Q: The target is FliT, a flagellar regulatory protein from Enterobacterales: MDIMAAYEQVLKLSEQMLTLAKNQQWDQLIEMEMDYLKSVEIITKMIKPTEGELIIQQQLTNMLKKILENENETRNLLRARLDKLAVLIRQTEQEQRVQNSYGQFSEHSYYPDLNLK

The starting binder is a nanobody, numbered sequentially along its chain: DVQLQASGGGSVQAGGSLRLSCVASQNLSSAVSVGWYRQVPGSQRERVALIIFDETDYAGSVEGRFTISRDNAKNSIYLQMNNLKPEDSAVYYCRASSGGLYWGQGTQVTVSS

Computed backbone of the complex, before any changes:
Amino acid sequence: MDIMAAYEQVLKLSEQMLTLAKNQQWDQLIEMEMDYLKSVEIITKMIKPTEGELIIQQQLTNMLKKILENENETRNLLRARLDKLAVLIRQTEQEQRVQNSYGQFSEHSYYPDLNLK
Amino acid sequence: DVQLQASGGGSVQAGGSLRLSCVASQNLSSAVSVGWYRQVPGSQRERVALIIFDETDYAGSVEGRFTISRDNAKNSIYLQMNNLKPEDSAVYYCRASSGGLYWGQGTQVTVSS
Repeated sequence: MDIMAAYEQVLKLSEQMLTLAKNQQWDQLIEMEMDYLKSVEIITKMIKPTEGELIIQQQLTNMLKKILENENETRNLLRARLDKLAVLIRQTEQEQRVQNSYGQFSEHSYYPDLNLK
Repeated sequence: DVQLQASGGGSVQAGGSLRLSCVASQNLSSAVSVGWYRQVPGSQRERVALIIFDETDYAGSVEGRFTISRDNAKNSIYLQMNNLKPEDSAVYYCRASSGGLYWGQGTQVTVSS
């Protein structure tokens, strides 16, 4: 697989993850996270174009910037979700919910279904 | 929307082999990853083998015994399972990450002692 195609595919994956976060599809987002992290590791280790391919190097840099922007926005949406849940828990006086890392809020959470979907 | 159709499951004695196939409704050459997961009733689905771009990744419990491959011309993903153990009994699902996350229907693998 050539390096341009690999970067384009990771960019597409980062866009899909952002869409899942915007649609509050958290379980599907978590399932894609391993694929995303491994794919980023792979592309950052790929041999970069030689000096004579400056335009390609600029395109790769621009794509990486977009990938990281999507990742940051996805992270912000997840943080906002966790903050909203913390407020709702305090307001309902439910038993102390351990403020676990957001990774512990997976499909086996013992929360009542308080998702507003 | 990518549709994935898994086949090739069945019953086999321990030490035997099976080959699973998964056919996609669309070309998978642009997919970030393709692979196989499995699930035993009452447990979470677990990763078996993935192809991420051109690199393979195996669960430790199957490494050396299972081989994942793909044929982009046939829109197909394969899992060759050798030296099967009773612990490998599960429903096997193919998965692709391409424009979204897509799962095939499962195919049952049963390994008897």

Where do they meet?

A: On a mostly helical face of the target. The binder's CDR1 lies near target Q9, L13 and D35, CDR2 covers a patch from M1 and A6 across to K38, S39 and I42, and CDR3 reaches Q16, E31, M32 and D35. Every structure and outcome here is computed from models, not measured.

Q: Binder V32 rests against target Q9 and L13, and L101 against E31 and M32. With V32N+L101Y, should we expect improvement?

A: No, expect a steep decline. No reliable pose emerges. Either a polar group beside target L13 or a bulky ring at 101 could be responsible.

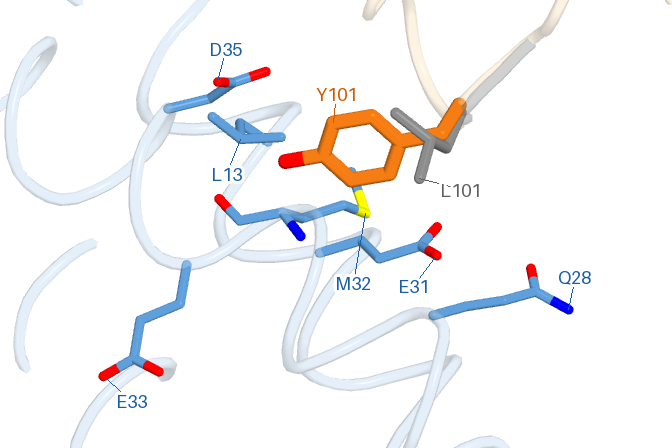
L101Y overlaid on the parent's pose near target E31 and M32, with the old side chain gray, the new one orange and target residues blue. Here and below, any dashes link polar atoms that lie close in one sampled model; the text follows the consensus of the predictions, so the two can differ.

Q: G99 in CDR3 grazes target K12 and Q16. Does G99Q help or hurt?

A: Neither, in the prediction. The glutamine only brushes Q16, so it seems to add little, and the parent sequence stays.

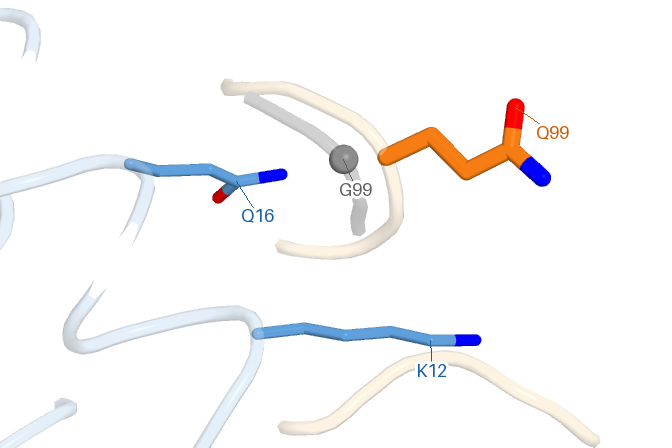
G99Q beside target K12 and Q16.

Q: A31 has no consistent target contact, while E55 leans on target I42. What is expected of A31S+E55L?

A: Probably greatly diminished binding, with no dependable pose. Leucine might seem a natural partner for I42, but its effect can't be separated from the serine's.

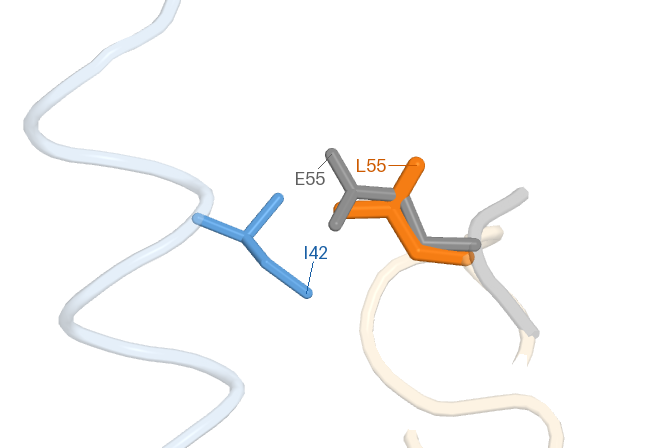
E55L overlaid on the parent's pose beside target I42.

Q: S33 hydrogen-bonds to target D35. Is predicted binding better after A31V+S33K, which also changes the non-contacting A31?

A: No, it's far worse, and the binder can't be placed with confidence. Lysine complements aspartate in charge but may be too long here; the valine could also contribute.

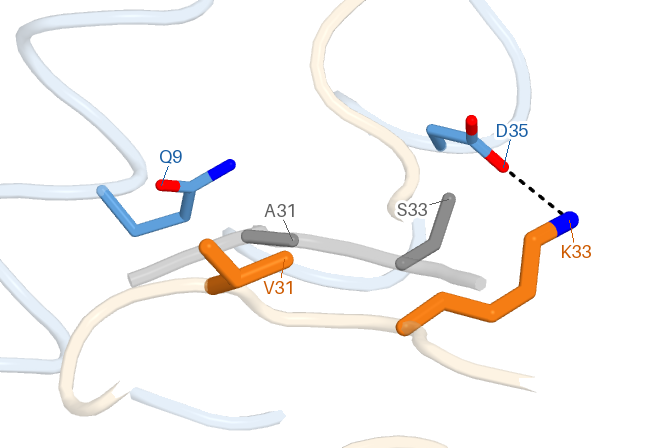
A31V+S33K with target Q9 and D35.

Q: S97 also hydrogen-bonds to target D35. If we make S97K, do we lose affinity?

A: No, predicted affinity is kept, though the swap isn't adopted. K97 bonds to target Q16 and lies along M32 and D35. However, the D35 hydrogen bond goes, binder L101 leaves M32, and binder R47 nears the like-charged target K38. Gains and losses plausibly cancel.

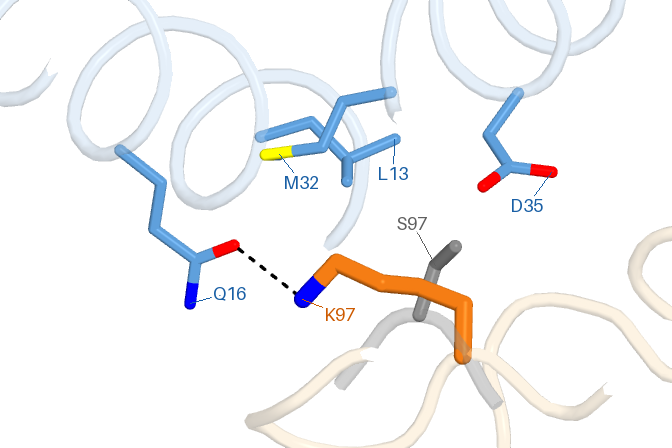
S97K among target L13, Q16, M32 and D35.

Q: F53 in CDR2 nestles among target M1, A6, Q9, V10, S39 and I42. Should we expect F53K to improve the binder?

A: No, expect a large decline, with no credible pose. Burying a charge in this largely nonpolar patch is probably costly.

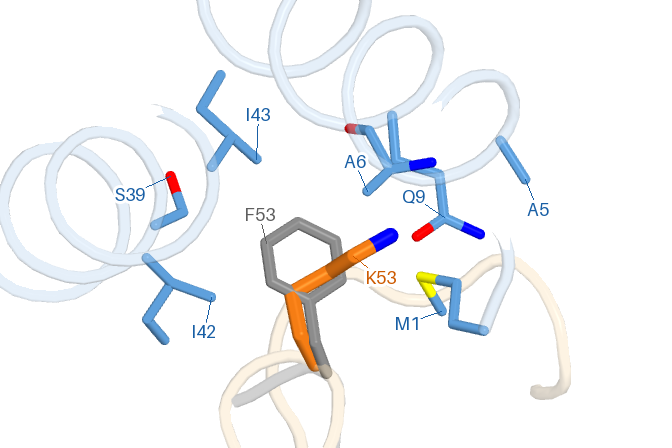
F53K overlaid on the parent's pose near target M1, A6, Q9 and I42.

Q: G100's backbone hydrogen-bonds to target Q16, and L101 touches E31 and M32. Does G100S+L101Y help or hurt?

A: It is predicted to hurt badly, leaving the pose unresolved. Both pairs containing L101Y fare this way, which casts suspicion on tyrosine without isolating it.

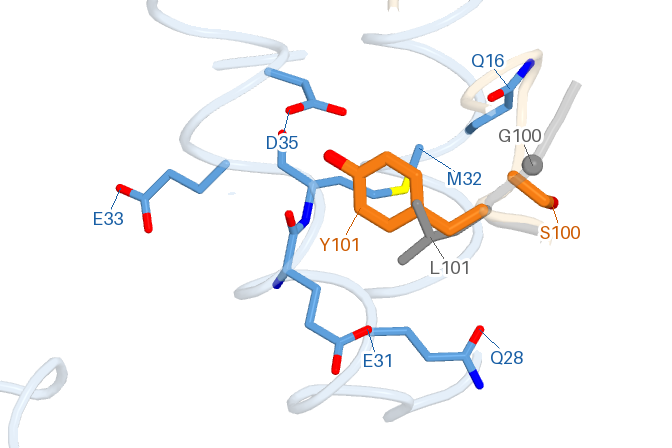
G100S+L101Y overlaid on the parent's pose near target Q16, E31 and M32.

Q: Back to S97, a hydrogen-bond partner of target D35. What is expected of S97N?

A: Probably improved binding, and this becomes the parent sequence. N97 keeps the bond and also contacts target M32. Binder I52 trades target I42 for D35, L101 gains Q28, and V32 loses Q9. Asparagine seems long enough to add packing yet, unlike lysine, short enough to keep the D35 bond.

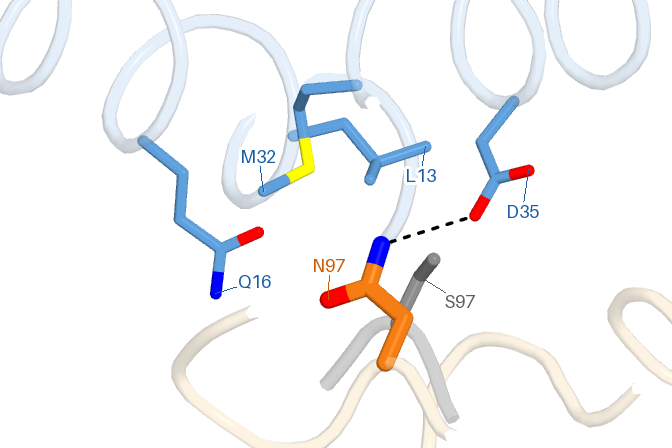
S97N with target M32 and D35.

Q: S33 bonds to target D35, and E55 contacts I42. Is predicted binding better after S33N+E55M?

A: No, it's much worse, with no settled pose. This is another nonpolar replacement for E55, but again it has a companion swap, so the cause is uncertain.

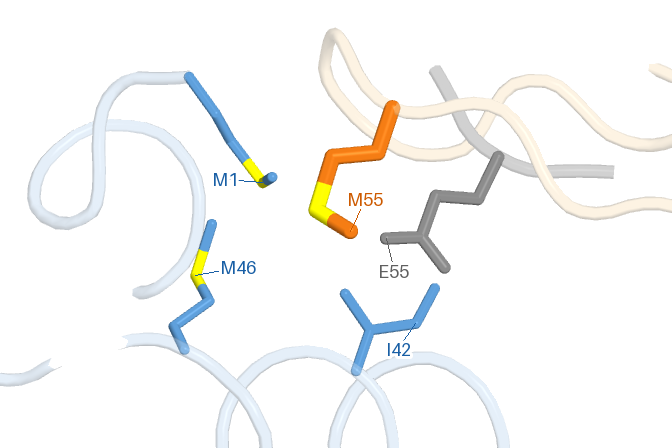
E55M near target M1, I42 and M46.

Q: F53 still fills the patch around target A6, V10 and I42. If we make F53R, do we lose affinity?

A: Yes, predicted affinity falls sharply, and no convincing pose forms. As with lysine, the patch seems to reject a positive charge.

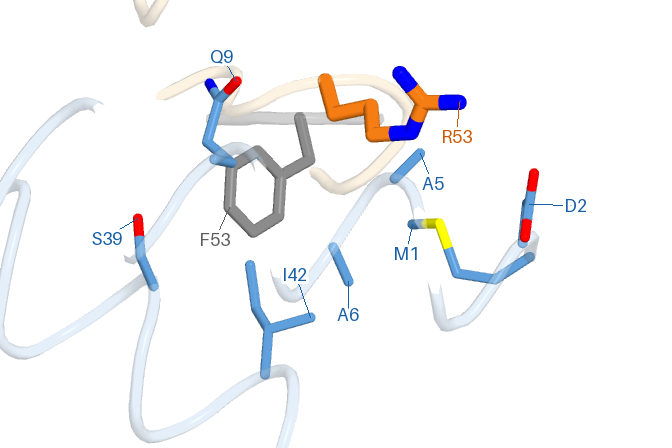
F53R near target M1, A6, Q9 and I42.

Q: L101 now touches target Q28, E31 and M32. With L101G, should we expect improvement?

A: No, expect a decline. Glycine holds no lasting contact with the target, which suggests that leucine's packing contributes to the interface.

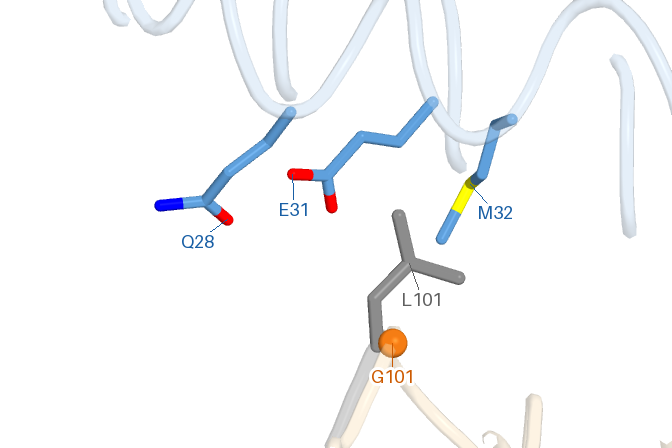
L101G opposite target Q28, E31 and M32.

Q: R95 in CDR3 forms a salt bridge with target D35. Does R95Y help or hurt?

A: It hurts greatly in the prediction. Y95 touches and hydrogen-bonds to D35. Binder Y37 bonds to the target's E31 backbone, Q44 bonds to target D27, and V32 shifts from L13 to Q9, while I52 loses D35 and N97 loses M32. The new neutral bonds apparently can't replace the charge pair and lost packing.

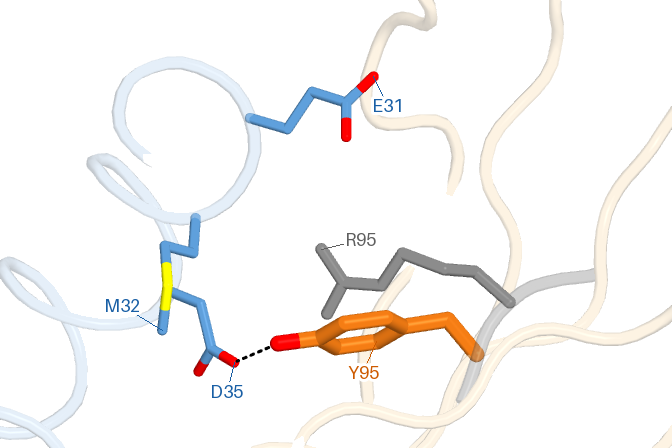
R95Y with target E31, M32 and D35.

Q: G99 only skims target Q16. What is expected of G99L?

A: Probably diminished binding. Leucine skims Q16 too, so the contacts don't explain the drop.

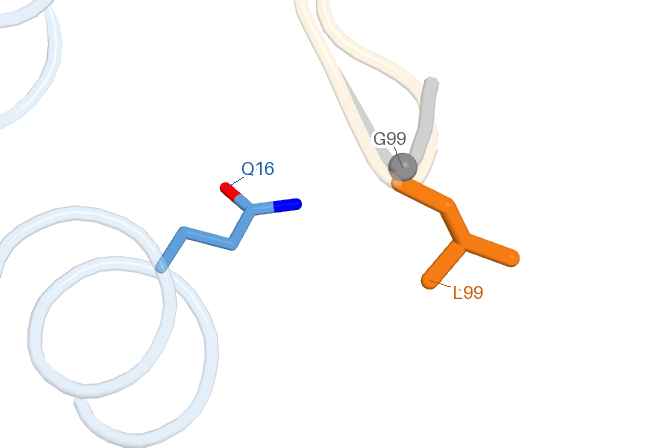
G99L beside target Q16.

Q: S30 grazes target K12, and S33 bonds to D35. Is predicted binding better after S30D+S33N?

A: No, it's worse. D30 just brushes target Q9, and N33 keeps the D35 bond, but binder I52 loses D35 and L101 loses Q28. One swap or both may nudge the binder out of place.

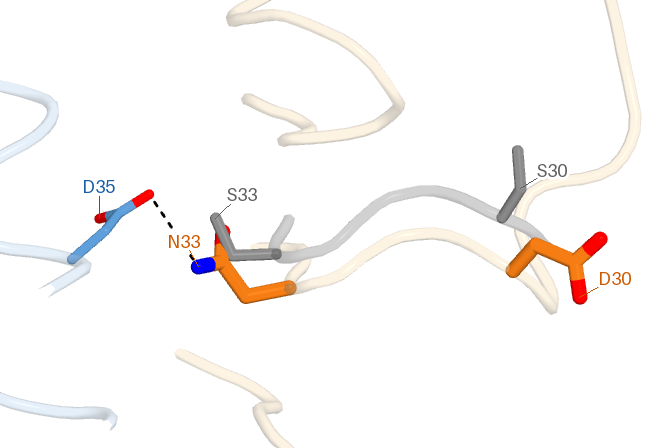
S30D+S33N with target D35.

Q: F53 covers the patch between target M1 and I42, and E55 also meets I42. If we make F53G+E55I, do we lose affinity?

A: Yes, predicted affinity falls a long way. I55 still meets I42 and binder N97 gains a bond to target Q16, but G53 makes only glancing contact with M1 and Q9. The emptied patch is a likely cause, though E55I may share the blame.

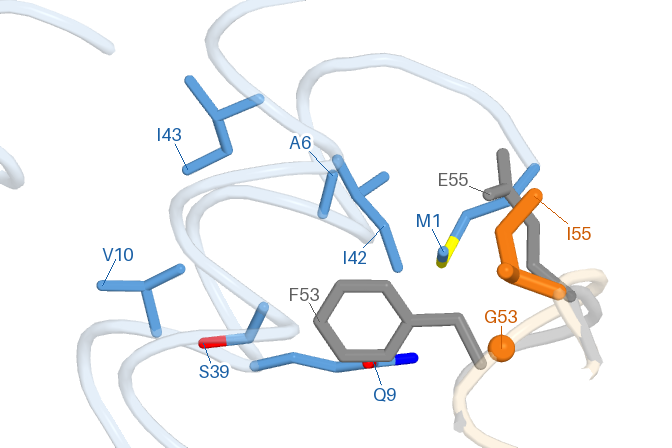
F53G+E55I near target M1, A6, Q9, V10 and I42.

Q: I52 lies against target D35, K38 and S39, and D57 forms a salt bridge with K38. Should we expect I52M+D57N to improve things?

A: No, expect a severe decline, without a trustworthy pose. Asparagine removes the charge that pairs with K38, and methionine changes the neighboring shape; either could matter.

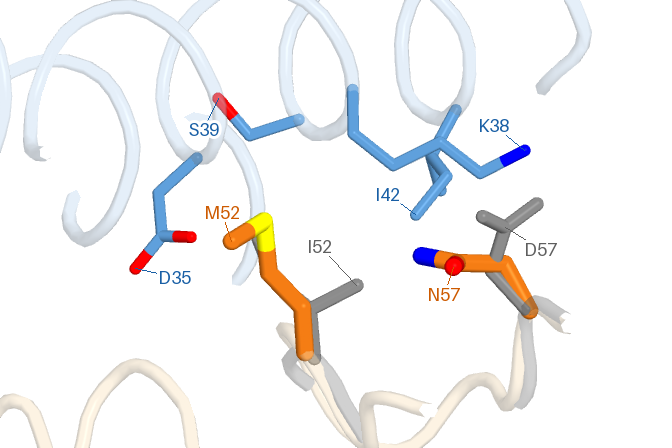
I52M+D57N overlaid on the parent's pose near target D35, K38, S39 and I42.

Q: L28 in CDR1 has no regular target contact, and F53 sits among target M1, A6, Q9, V10, S39 and I42. Does L28I+F53L help or hurt?

A: It is predicted to help, and becomes the parent sequence. I28 stays off the target, while L53 keeps M1, Q9, S39 and I42. Binder D54 now rests on target M1, and R95 adds a salt bridge to E31, though L101 loses Q28. A smaller nonpolar side chain may seat the loop better, but I28 could also act indirectly.

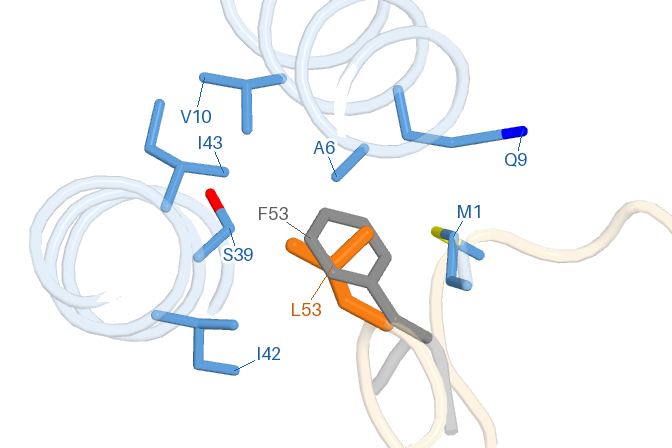
F53L among target M1, A6, Q9, V10, S39 and I42.

Q: S30 now grazes target Q9, and L101 contacts E31 and M32. What is expected of S30I+L101T?

A: Probably much diminished binding. I30 remains peripheral, and T101 scarcely reaches E31 and M32. Binder R95 loses its E31 bridge, and N97 loses M32. Threonine may be too short, echoing glycine at 101, though S30I can't be cleared.

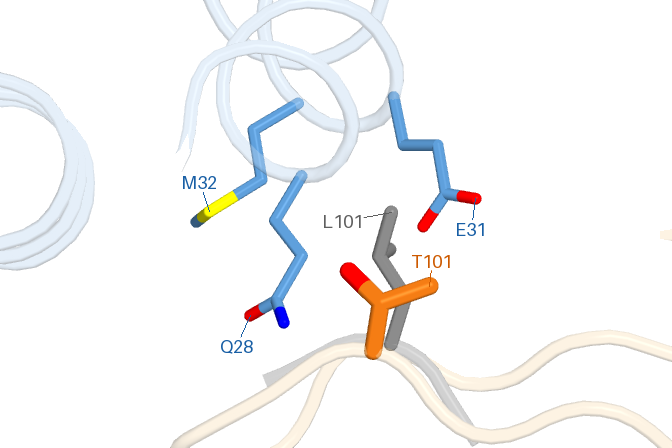
L101T opposite target Q28, E31 and M32.

Q: E55 leans on target I42, and G99 skims Q16. Is predicted binding better after E55D+G99Y?

A: No, it's worse. D55 keeps I42, and Y99 settles against target K12. The contacts offer no clear reason for the decline.

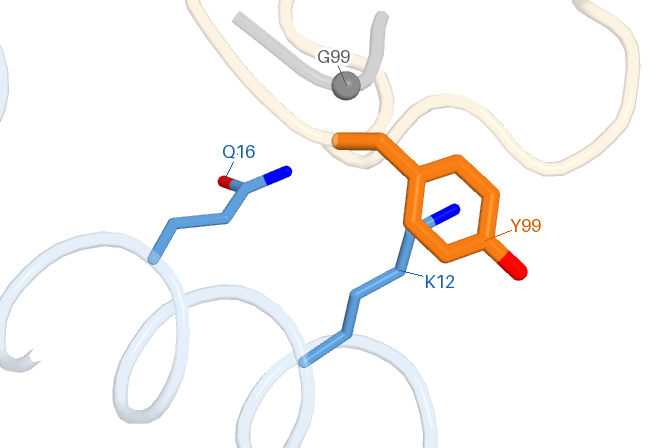
G99Y beside target K12 and Q16.

Q: Which design comes out best overall?

A: The one carrying L28I+F53L+S97N. It is predicted to bind far better than the start, with moderate confidence in the modelled interface.

Its sequence is: DVQLQASGGGSVQAGGSLRLSCVASQNISSAVSVGWYRQVPGSQRERVALIILDETDYAGSVEGRFTISRDNAKNSIYLQMNNLKPEDSAVYYCRANSGGLYWGQGTQVTVSS

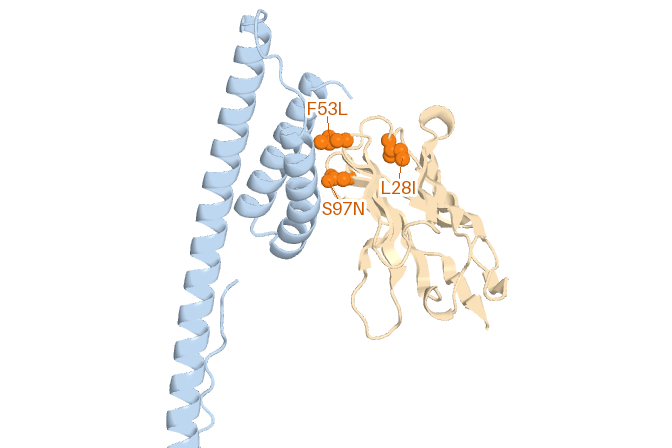
The final complex, with the target pale blue, the binder pale orange and the side chains that differ from the start as orange spheres.

Q: What does this target want from a binder?

A: The predictions favor a polar cluster around target D35: a positive R95, which also pairs with E31, and compact hydrogen-bonding side chains at 33 and 97, with asparagine best of those tried at 97. They favor nonpolar packing on either side, from L53 near target M1 and I42, and from L101 on E31 and M32. Binder V32 on target L13, I52 on K38 and S39, E55 on I42, and the D57 salt bridge to K38 also persist, although these were only changed in pairs.

The predictions argue against a positive charge at 53, tyrosine in place of R95, and stripping the side chain from 101. With less certainty, they disfavor glycine at 53, tyrosine or threonine at 101, and nonpolar residues at 55. At 99, none of the larger side chains tried offers a predicted gain.